Nanobody mutations against a Polaribacter HPt domain

The target is a Polaribacter protein containing an HPt (histidine phosphotransfer) domain. The binding site is mostly helical, with a short stretch of loop, and mixes hydrophobic and polar side chains.

Target sequence: MQIENILTSEVVDLTSLKSFFSSDKDSLIQLVTVYLSDTKPRLALLKKSMDNVNYEEVRSICHFLKSSLGLMGVSCLEEITSLEKRAQNLDPEPIINERLQPITKVLDESIVEYQRILDQLQAL

Starting nanobody: EVQLVESGGGLVQAGGSLRLSCAASGSIGDDDFVGWYRQAPGKQRVVVASILGGYYEIYSNSVKGRFTISRDNAKNTVYLQMNSLKPEDTAVYYCWLFDGGRGGYWGQGTQVTVSS

Initially, binder Phe33, Val47, Trp96, Phe98 and Trp106 lie against a patch formed by target Phe20, Phe21, Ser67, Ser68, Gly70 and Leu71. The binder's CDR2 loop covers a helix running through target Ser27, Leu31, Val34 and Asp38.

All structures and effects here are computed, and none has been checked by experiment. Each variant is made from, and compared with, the parent sequence, meaning the best design so far. Mutations are always in the nanobody, which is numbered sequentially along its chain.

Problem 1. What does Phe98→Leu in CDR3 do? Solution. It is predicted to be tolerated, and the parent sequence stays. The phenylalanine touches target Phe20, Gly70 and Leu71, whereas leucine reaches only Leu71. A smaller hydrophobic side chain apparently suffices in this setting.

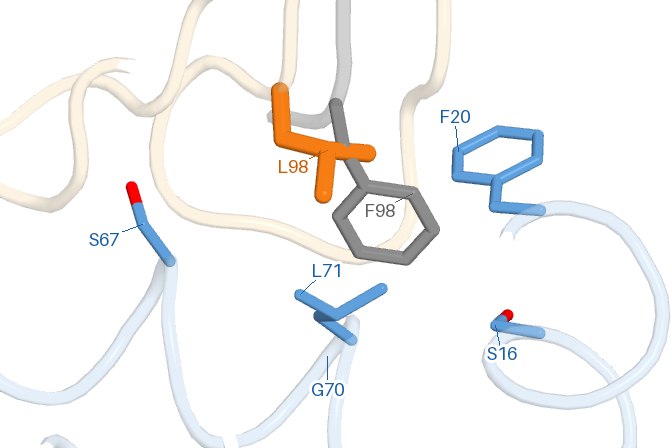
Phe98→Leu, with the old side chain gray, the new one orange, and target residues including Phe20, Gly70 and Leu71 blue. In every panel, a dashed line is a polar contact in that particular model; the text counts only contacts that most of the models share.

Problem 2. What follows from Asp32→Asn in CDR1 together with Asp99→Ser in CDR3? Solution. The prediction is essentially unchanged, so neither is kept. Position 32 loses its hydrogen bond to target Ser67, and position 99 its faint contact there. Binder Asp31 leaves target Phe64, but new framework contacts with target Phe20 and Asp24 may compensate.

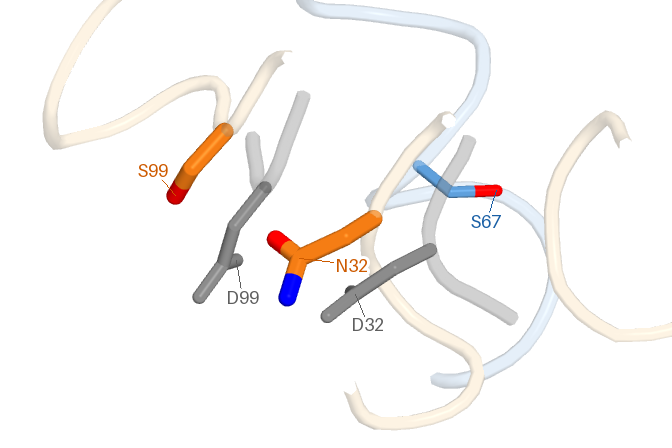
Asp32→Asn and Asp99→Ser beside target Ser67.

Problem 3. How does Tyr56→Thr in CDR2 fare? Solution. It comes out ahead in the prediction and enters the parent sequence. Tyrosine lies against target Val34 and Asp38 and hydrogen-bonds to the latter, while threonine keeps only Val34. That bond is evidently dispensable, and a compact, branched side chain may sit more easily against the valine.

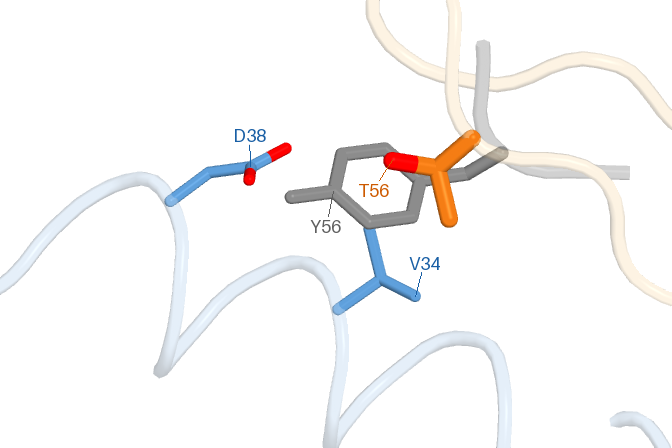
Tyr56→Thr with target Val34 and Asp38.

Problem 4. What happens with Asp31→Ile in CDR1 plus Gly53→Thr in CDR2? Solution. The pair is predicted to be severely damaging and is discarded. In the parent sequence, Asp31 touches target Phe64 and bonds through its backbone to target Ser67, while Gly53 grazes Phe64. The variant cannot be placed reliably on the target, so its contacts cannot show which mutation is responsible.

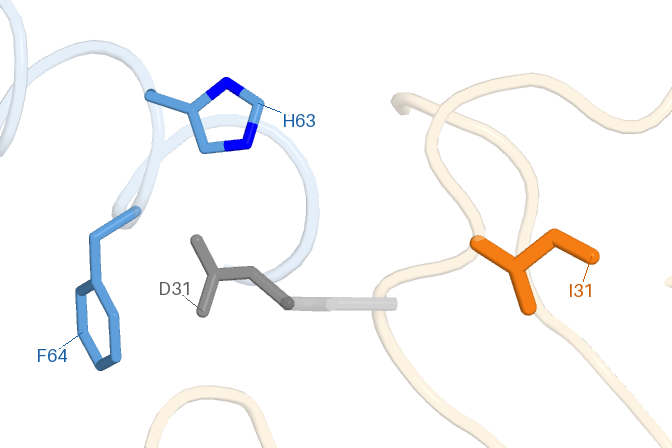
Asp31→Ile, overlaid on the parent's pose, near target His63 and Phe64.

Problem 5. What is the effect of Trp96→Tyr in CDR3? Solution. This variant falls far behind in the prediction and is dropped. Tryptophan rests on target Phe20 and Phe21, and with tyrosine no dependable binding arrangement emerges. The broad indole probably covers the two rings in a way that a smaller phenol cannot.

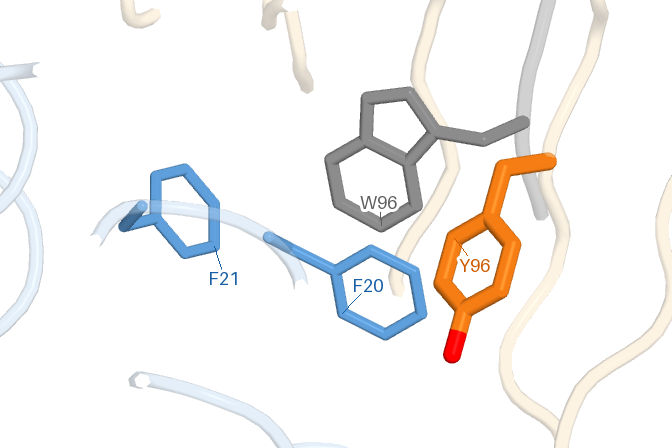
Trp96→Tyr with target Phe20 and Phe21.

Problem 6. What does Gly53→Thr do alone? Solution. The modelled interaction gets stronger, and Thr53 is carried forward. Threonine packs against target Phe64, which glycine only brushes, probably filling spare room. Binder Gly100 gains a backbone hydrogen bond to target Ser67, while Asp31 leaves Phe64 and Asp32 loses its Ser67 bond. The setback in variant 4 therefore points to Ile31, alone or in combination with Thr53.

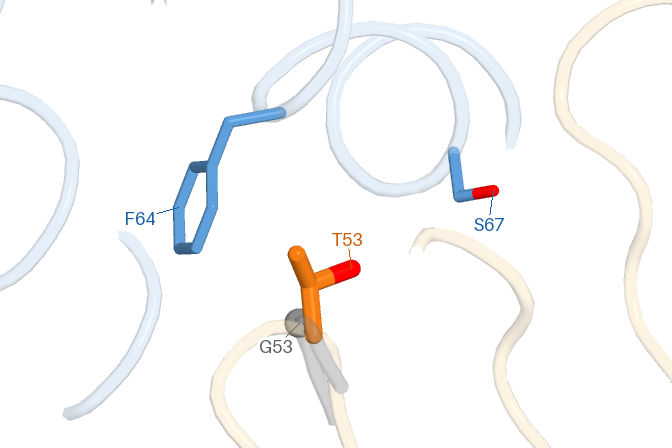
Gly53→Thr with target Phe64 and Ser67.

Problem 7. How do Leu52→Tyr in CDR2 and Phe98→Tyr in CDR3 perform together? Solution. They come out behind in the prediction, and neither is retained. Tyr52 adds target Tyr35 and Ser68 to leucine's partners, Leu31 and Val34. Tyr98 hydrogen-bonds to the backbone of target Gly70 but gives up target Ser16 and Phe20, and binder Gly100 loses its bond. The cost cannot be assigned to either tyrosine from this pair.

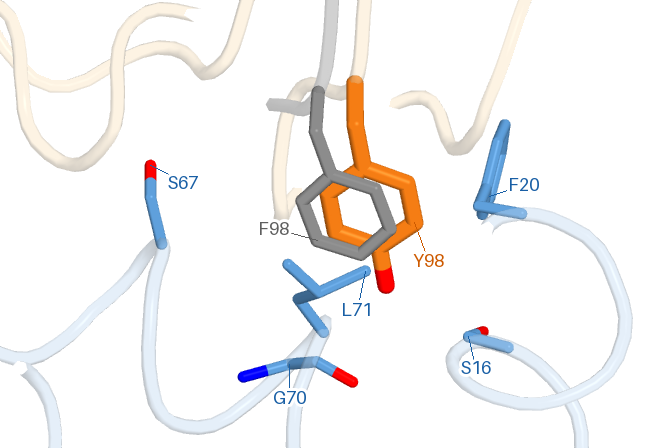
Phe98→Tyr near target Ser16, Phe20, Gly70 and Leu71.

Problem 8. What comes of Phe33→Ser in CDR1? Solution. The modelled interaction gets much weaker, so Phe33 stays. Its ring lies across target Ser67, Ser68 and Leu71, whereas serine hardly reaches Ser67 and Leu71. Binder Tyr37 also loses the contacts it makes with target Phe20 in the parent sequence. Removing the ring likely leaves a central gap that a new bond from binder Asp31 to target His63 cannot offset.

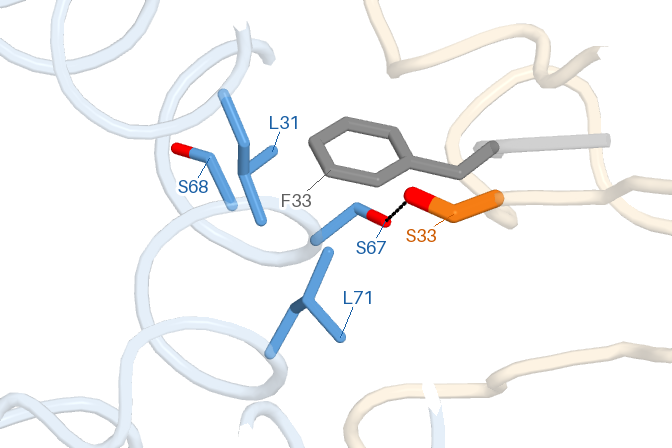
Phe33→Ser with target Leu31, Ser67, Ser68 and Leu71.

Problem 9. What does Tyr55→Gly in CDR2 change? Solution. It is predicted to be advantageous and joins the parent sequence. Neither residue has a lasting contact with the target, so the effect seems indirect. Glycine may let the loop turn more comfortably. Elsewhere, binder Asp32 regains its bond to target Ser67, Val47 meets target Asp24, and Trp96 reaches target Leu71.

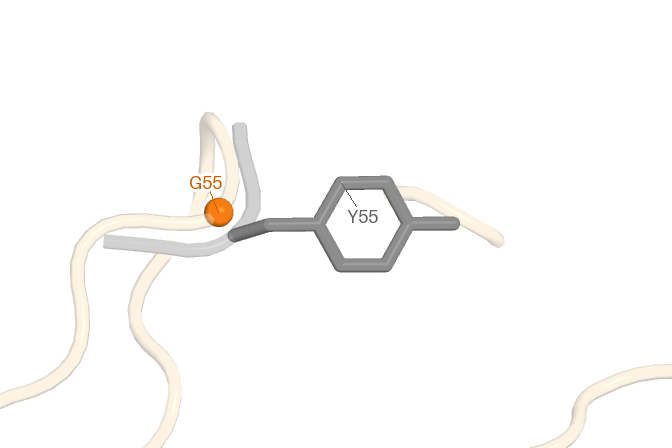
Tyr55→Gly, with no target residue near enough to be drawn.

Problem 10. How does Leu52→Gly fare? Solution. The modelled interaction gets weaker, and leucine is retained. It packs against target Leu31 and Val34, a hydrophobic pair that glycine has no side chain to cover. Binder Ile58 picks up Leu31, but the Tyr37 contacts with target Phe20 vanish, suggesting that the binder shifts without this support.

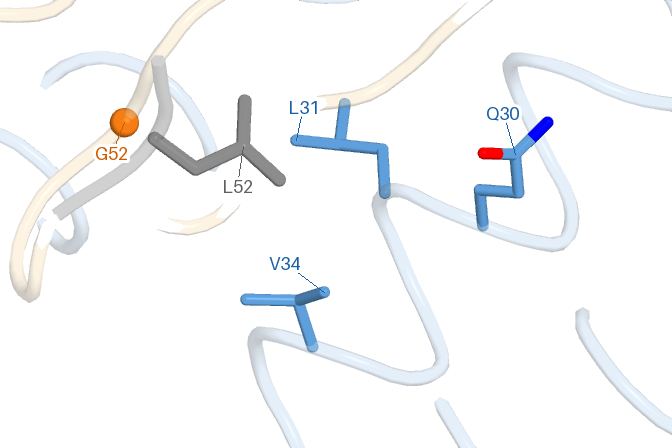
Leu52→Gly with target Gln30, Leu31 and Val34.

Problem 11. What is the result of Asp32→Ser? Solution. It comes out about level in the prediction, leaving the parent sequence in place. Aspartate's hydrogen bond to target Ser67 gives way to a glancing contact. The bond seems to contribute little, perhaps because water can satisfy these polar groups equally well.

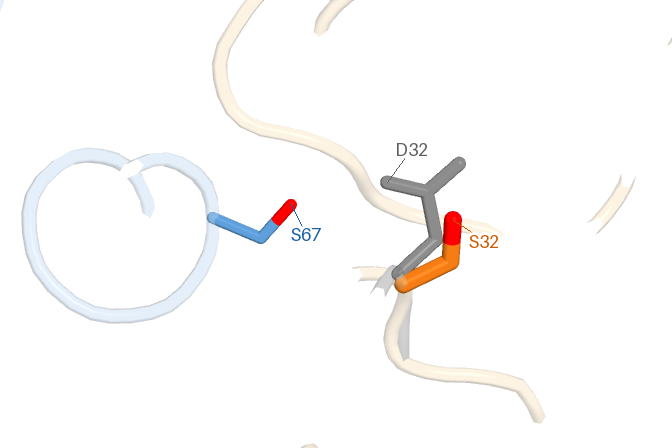
Asp32→Ser beside target Ser67.

Problem 12. What follows from Asp31→Asn with Gly100→Ala in CDR3? Solution. The pair comes out ahead in the prediction, and both are carried forward. Asparagine keeps the contact with target Phe64 that Asp31 makes in this parent, but without the charge. Alanine trades glycine's backbone bond to target Ser67 for packing against target Leu77. Either change could help, and this variant does not separate them.

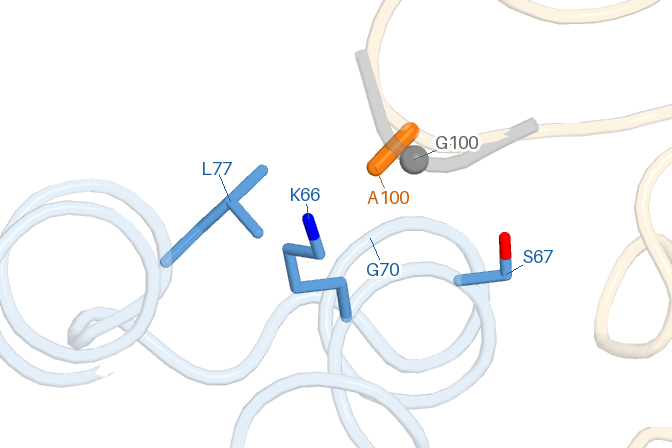
Gly100→Ala near target Lys66, Ser67, Gly70 and Leu77.

Problem 13. What happens with Asn31→Asp, leaving Ala100 in place? Solution. The reversal is predicted to be highly damaging, so Asn31 stays. Position 31 exchanges packing on target Phe64 for a backbone bond to target Ser67, while binder Asp32 loses its own Ser67 bond and Ile58 leaves target Ser27. Ala100 alone thus cannot explain the previous gain. With Ala100 present, a neutral amide may suit the aromatic surroundings better than a carboxylate.

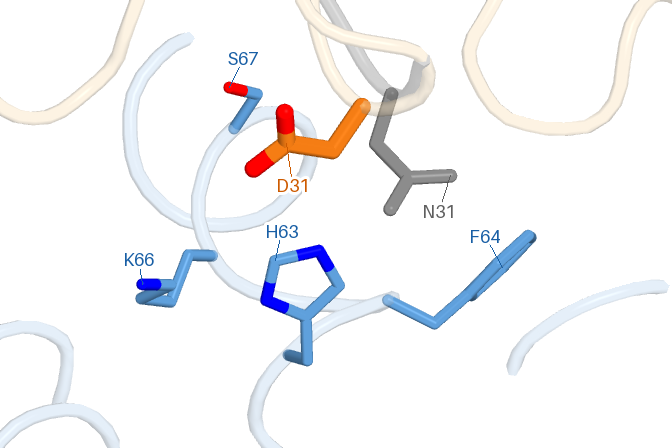
Asn31→Asp with target His63, Phe64, Lys66 and Ser67.

Problem 14. How does Asp99→Arg perform? Solution. It falls behind in the prediction and is not kept. Aspartate only skims target Ser67, and arginine finds no steady partner. Binder Asn31 and Thr53 both lose target Phe64, and Asp32 loses its Ser67 bond. Since serine at 99 was tolerated in variant 2, arginine's bulk or positive charge may be unsettling nearby loops.

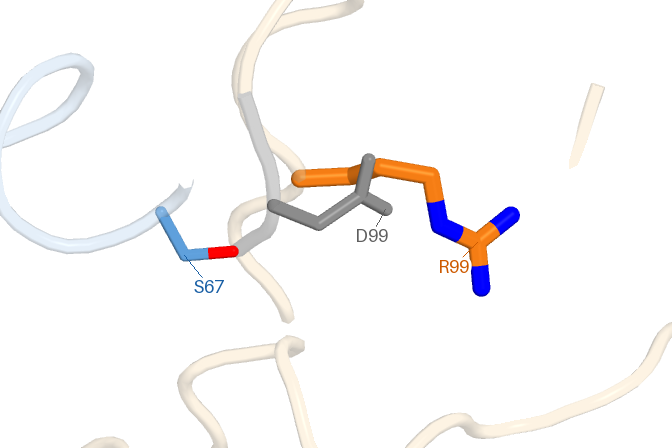
Asp99→Arg near target Ser67.

Problem 15. What does Phe98→Ile do? Solution. The modelled interaction gets far weaker, and Phe98 remains. Of the ring's target partners, Ser16, Phe20, Gly70 and Leu71, isoleucine keeps only Leu71. Binder Phe33 also slips off target Ser67, and Tyr37 and Tyr59 lose hydrogen bonds. Leucine was tolerated with similarly reduced contact, so size alone is no explanation. Branching next to the backbone, or the changed parent sequence, may account for the difference.

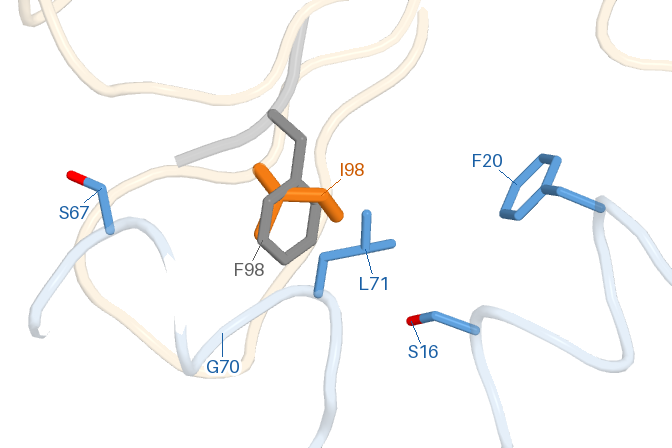
Phe98→Ile with target Ser16, Phe20, Gly70 and Leu71.

Problem 16. What is the effect of Asp32→Asn by itself? Solution. It is predicted to be advantageous and is adopted. The hydrogen bond to target Ser67 fades, and binder Asn31 and Thr53 leave target Phe64. In exchange, binder Asp30 hydrogen-bonds to target His63, while Asn31 packs against that histidine and bonds to its backbone. CDR1 appears to resettle around His63. Serine at 32, and asparagine paired with Ser99, gave no gain in earlier parents, so the benefit probably depends on context.

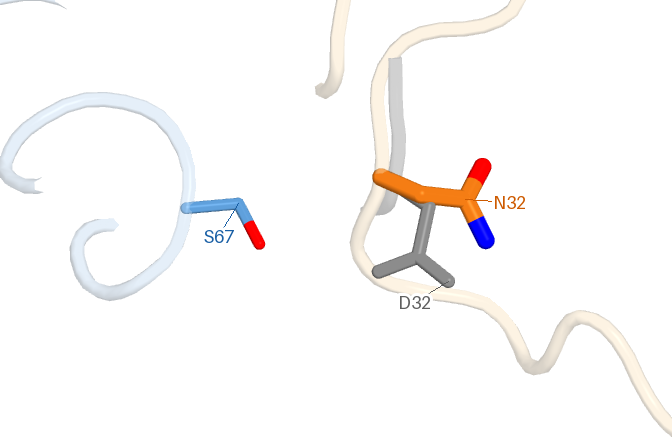
Asp32→Asn beside target Ser67.

Problem 17. How does Leu52→Tyr fare alone? Solution. It comes out far behind in the prediction and is set aside. Tyrosine keeps target Leu31 and Val34 and adds target Ser68, but binder Ala100 loses the packing on target Lys66 and the backbone bond to target Ser67 that it has in this parent. The larger ring may tilt CDR3 away, which would also fit variant 7. With glycine unfavorable too, the position seems to suit a medium-sized hydrophobic residue.

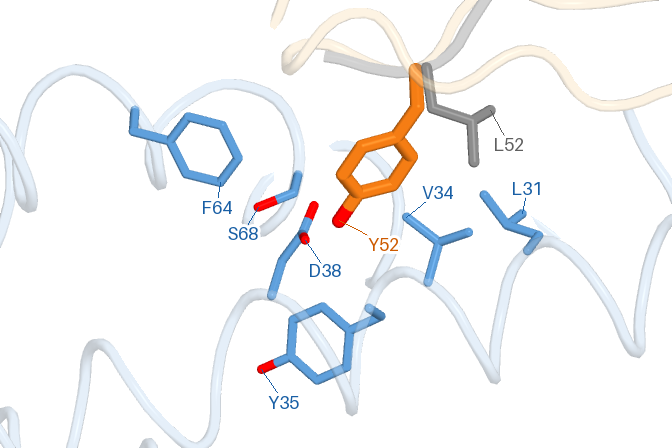
Leu52→Tyr among target Leu31, Val34, Tyr35 and Ser68.

Problem 18. What comes of Gly104→Asp in CDR3? Solution. The mutation is predicted to be tolerated but brings no advantage, so the parent sequence stands. Aspartate rests against target Phe20, which glycine scarcely reaches. A few contacts form elsewhere, while binder Ala100 leaves target Lys66. A carboxylate probably gains little from touching a nonpolar ring.

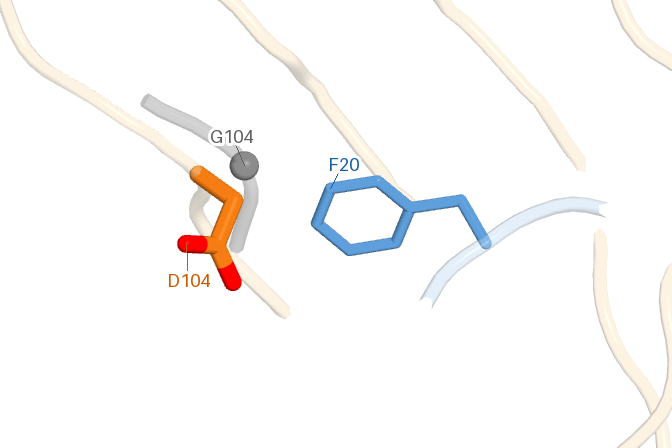
Gly104→Asp beside target Phe20.

The best design overall is variant 16, which carries Asp31→Asn, Asp32→Asn, Gly53→Thr, Tyr55→Gly, Tyr56→Thr and Gly100→Ala. It comes out far ahead of the starting nanobody in the prediction, with a confidently modelled interface.

Final sequence: EVQLVESGGGLVQAGGSLRLSCAASGSIGDNNFVGWYRQAPGKQRVVVASILTGGTEIYSNSVKGRFTISRDNAKNTVYLQMNSLKPEDTAVYYCWLFDAGRGGYWGQGTQVTVSS

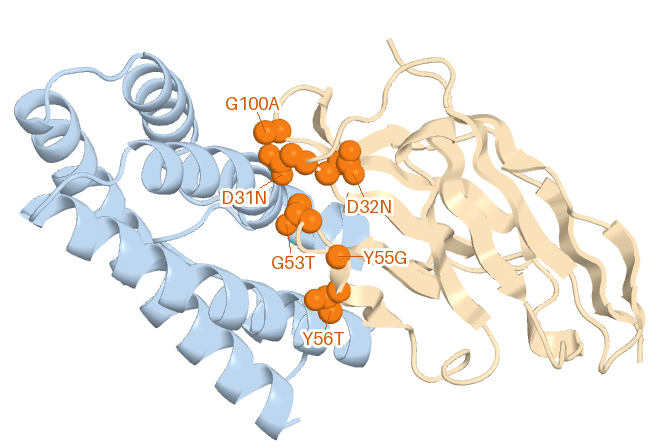
The whole final complex, with the target pale blue, the binder pale orange, and side chains that differ from the start as orange spheres.

For this target, the predictions favor an aromatic core on the binder: Trp96 over target Phe20 and Phe21, Phe33 over target Ser67, Ser68 and Leu71, and Phe98 over target Phe20, Gly70 and Leu71. Framework Tyr37, Val47 and Trp106 border this core, though they were not varied. In CDR2, the preference is for leucine at 52 against target Leu31 and Val34, compact threonines at 53 and 56, and glycine at 55. Near target His63 and Ser67, neutral asparagines at binder positions 31 and 32 are favored, in a design where Ala100 meets target Lys66 and Leu77.

The predictions argue against shrinking binder Phe33 or Trp96, and against glycine or tyrosine at 52, isoleucine at 98 and arginine at 99. Position 31 is best kept from isoleucine alongside Thr53 and from aspartate alongside Ala100. Side-chain hydrogen bonds to target Asp38 and Ser67 appear expendable, whereas well-fitted packing on the target's hydrophobic patches is worth preserving.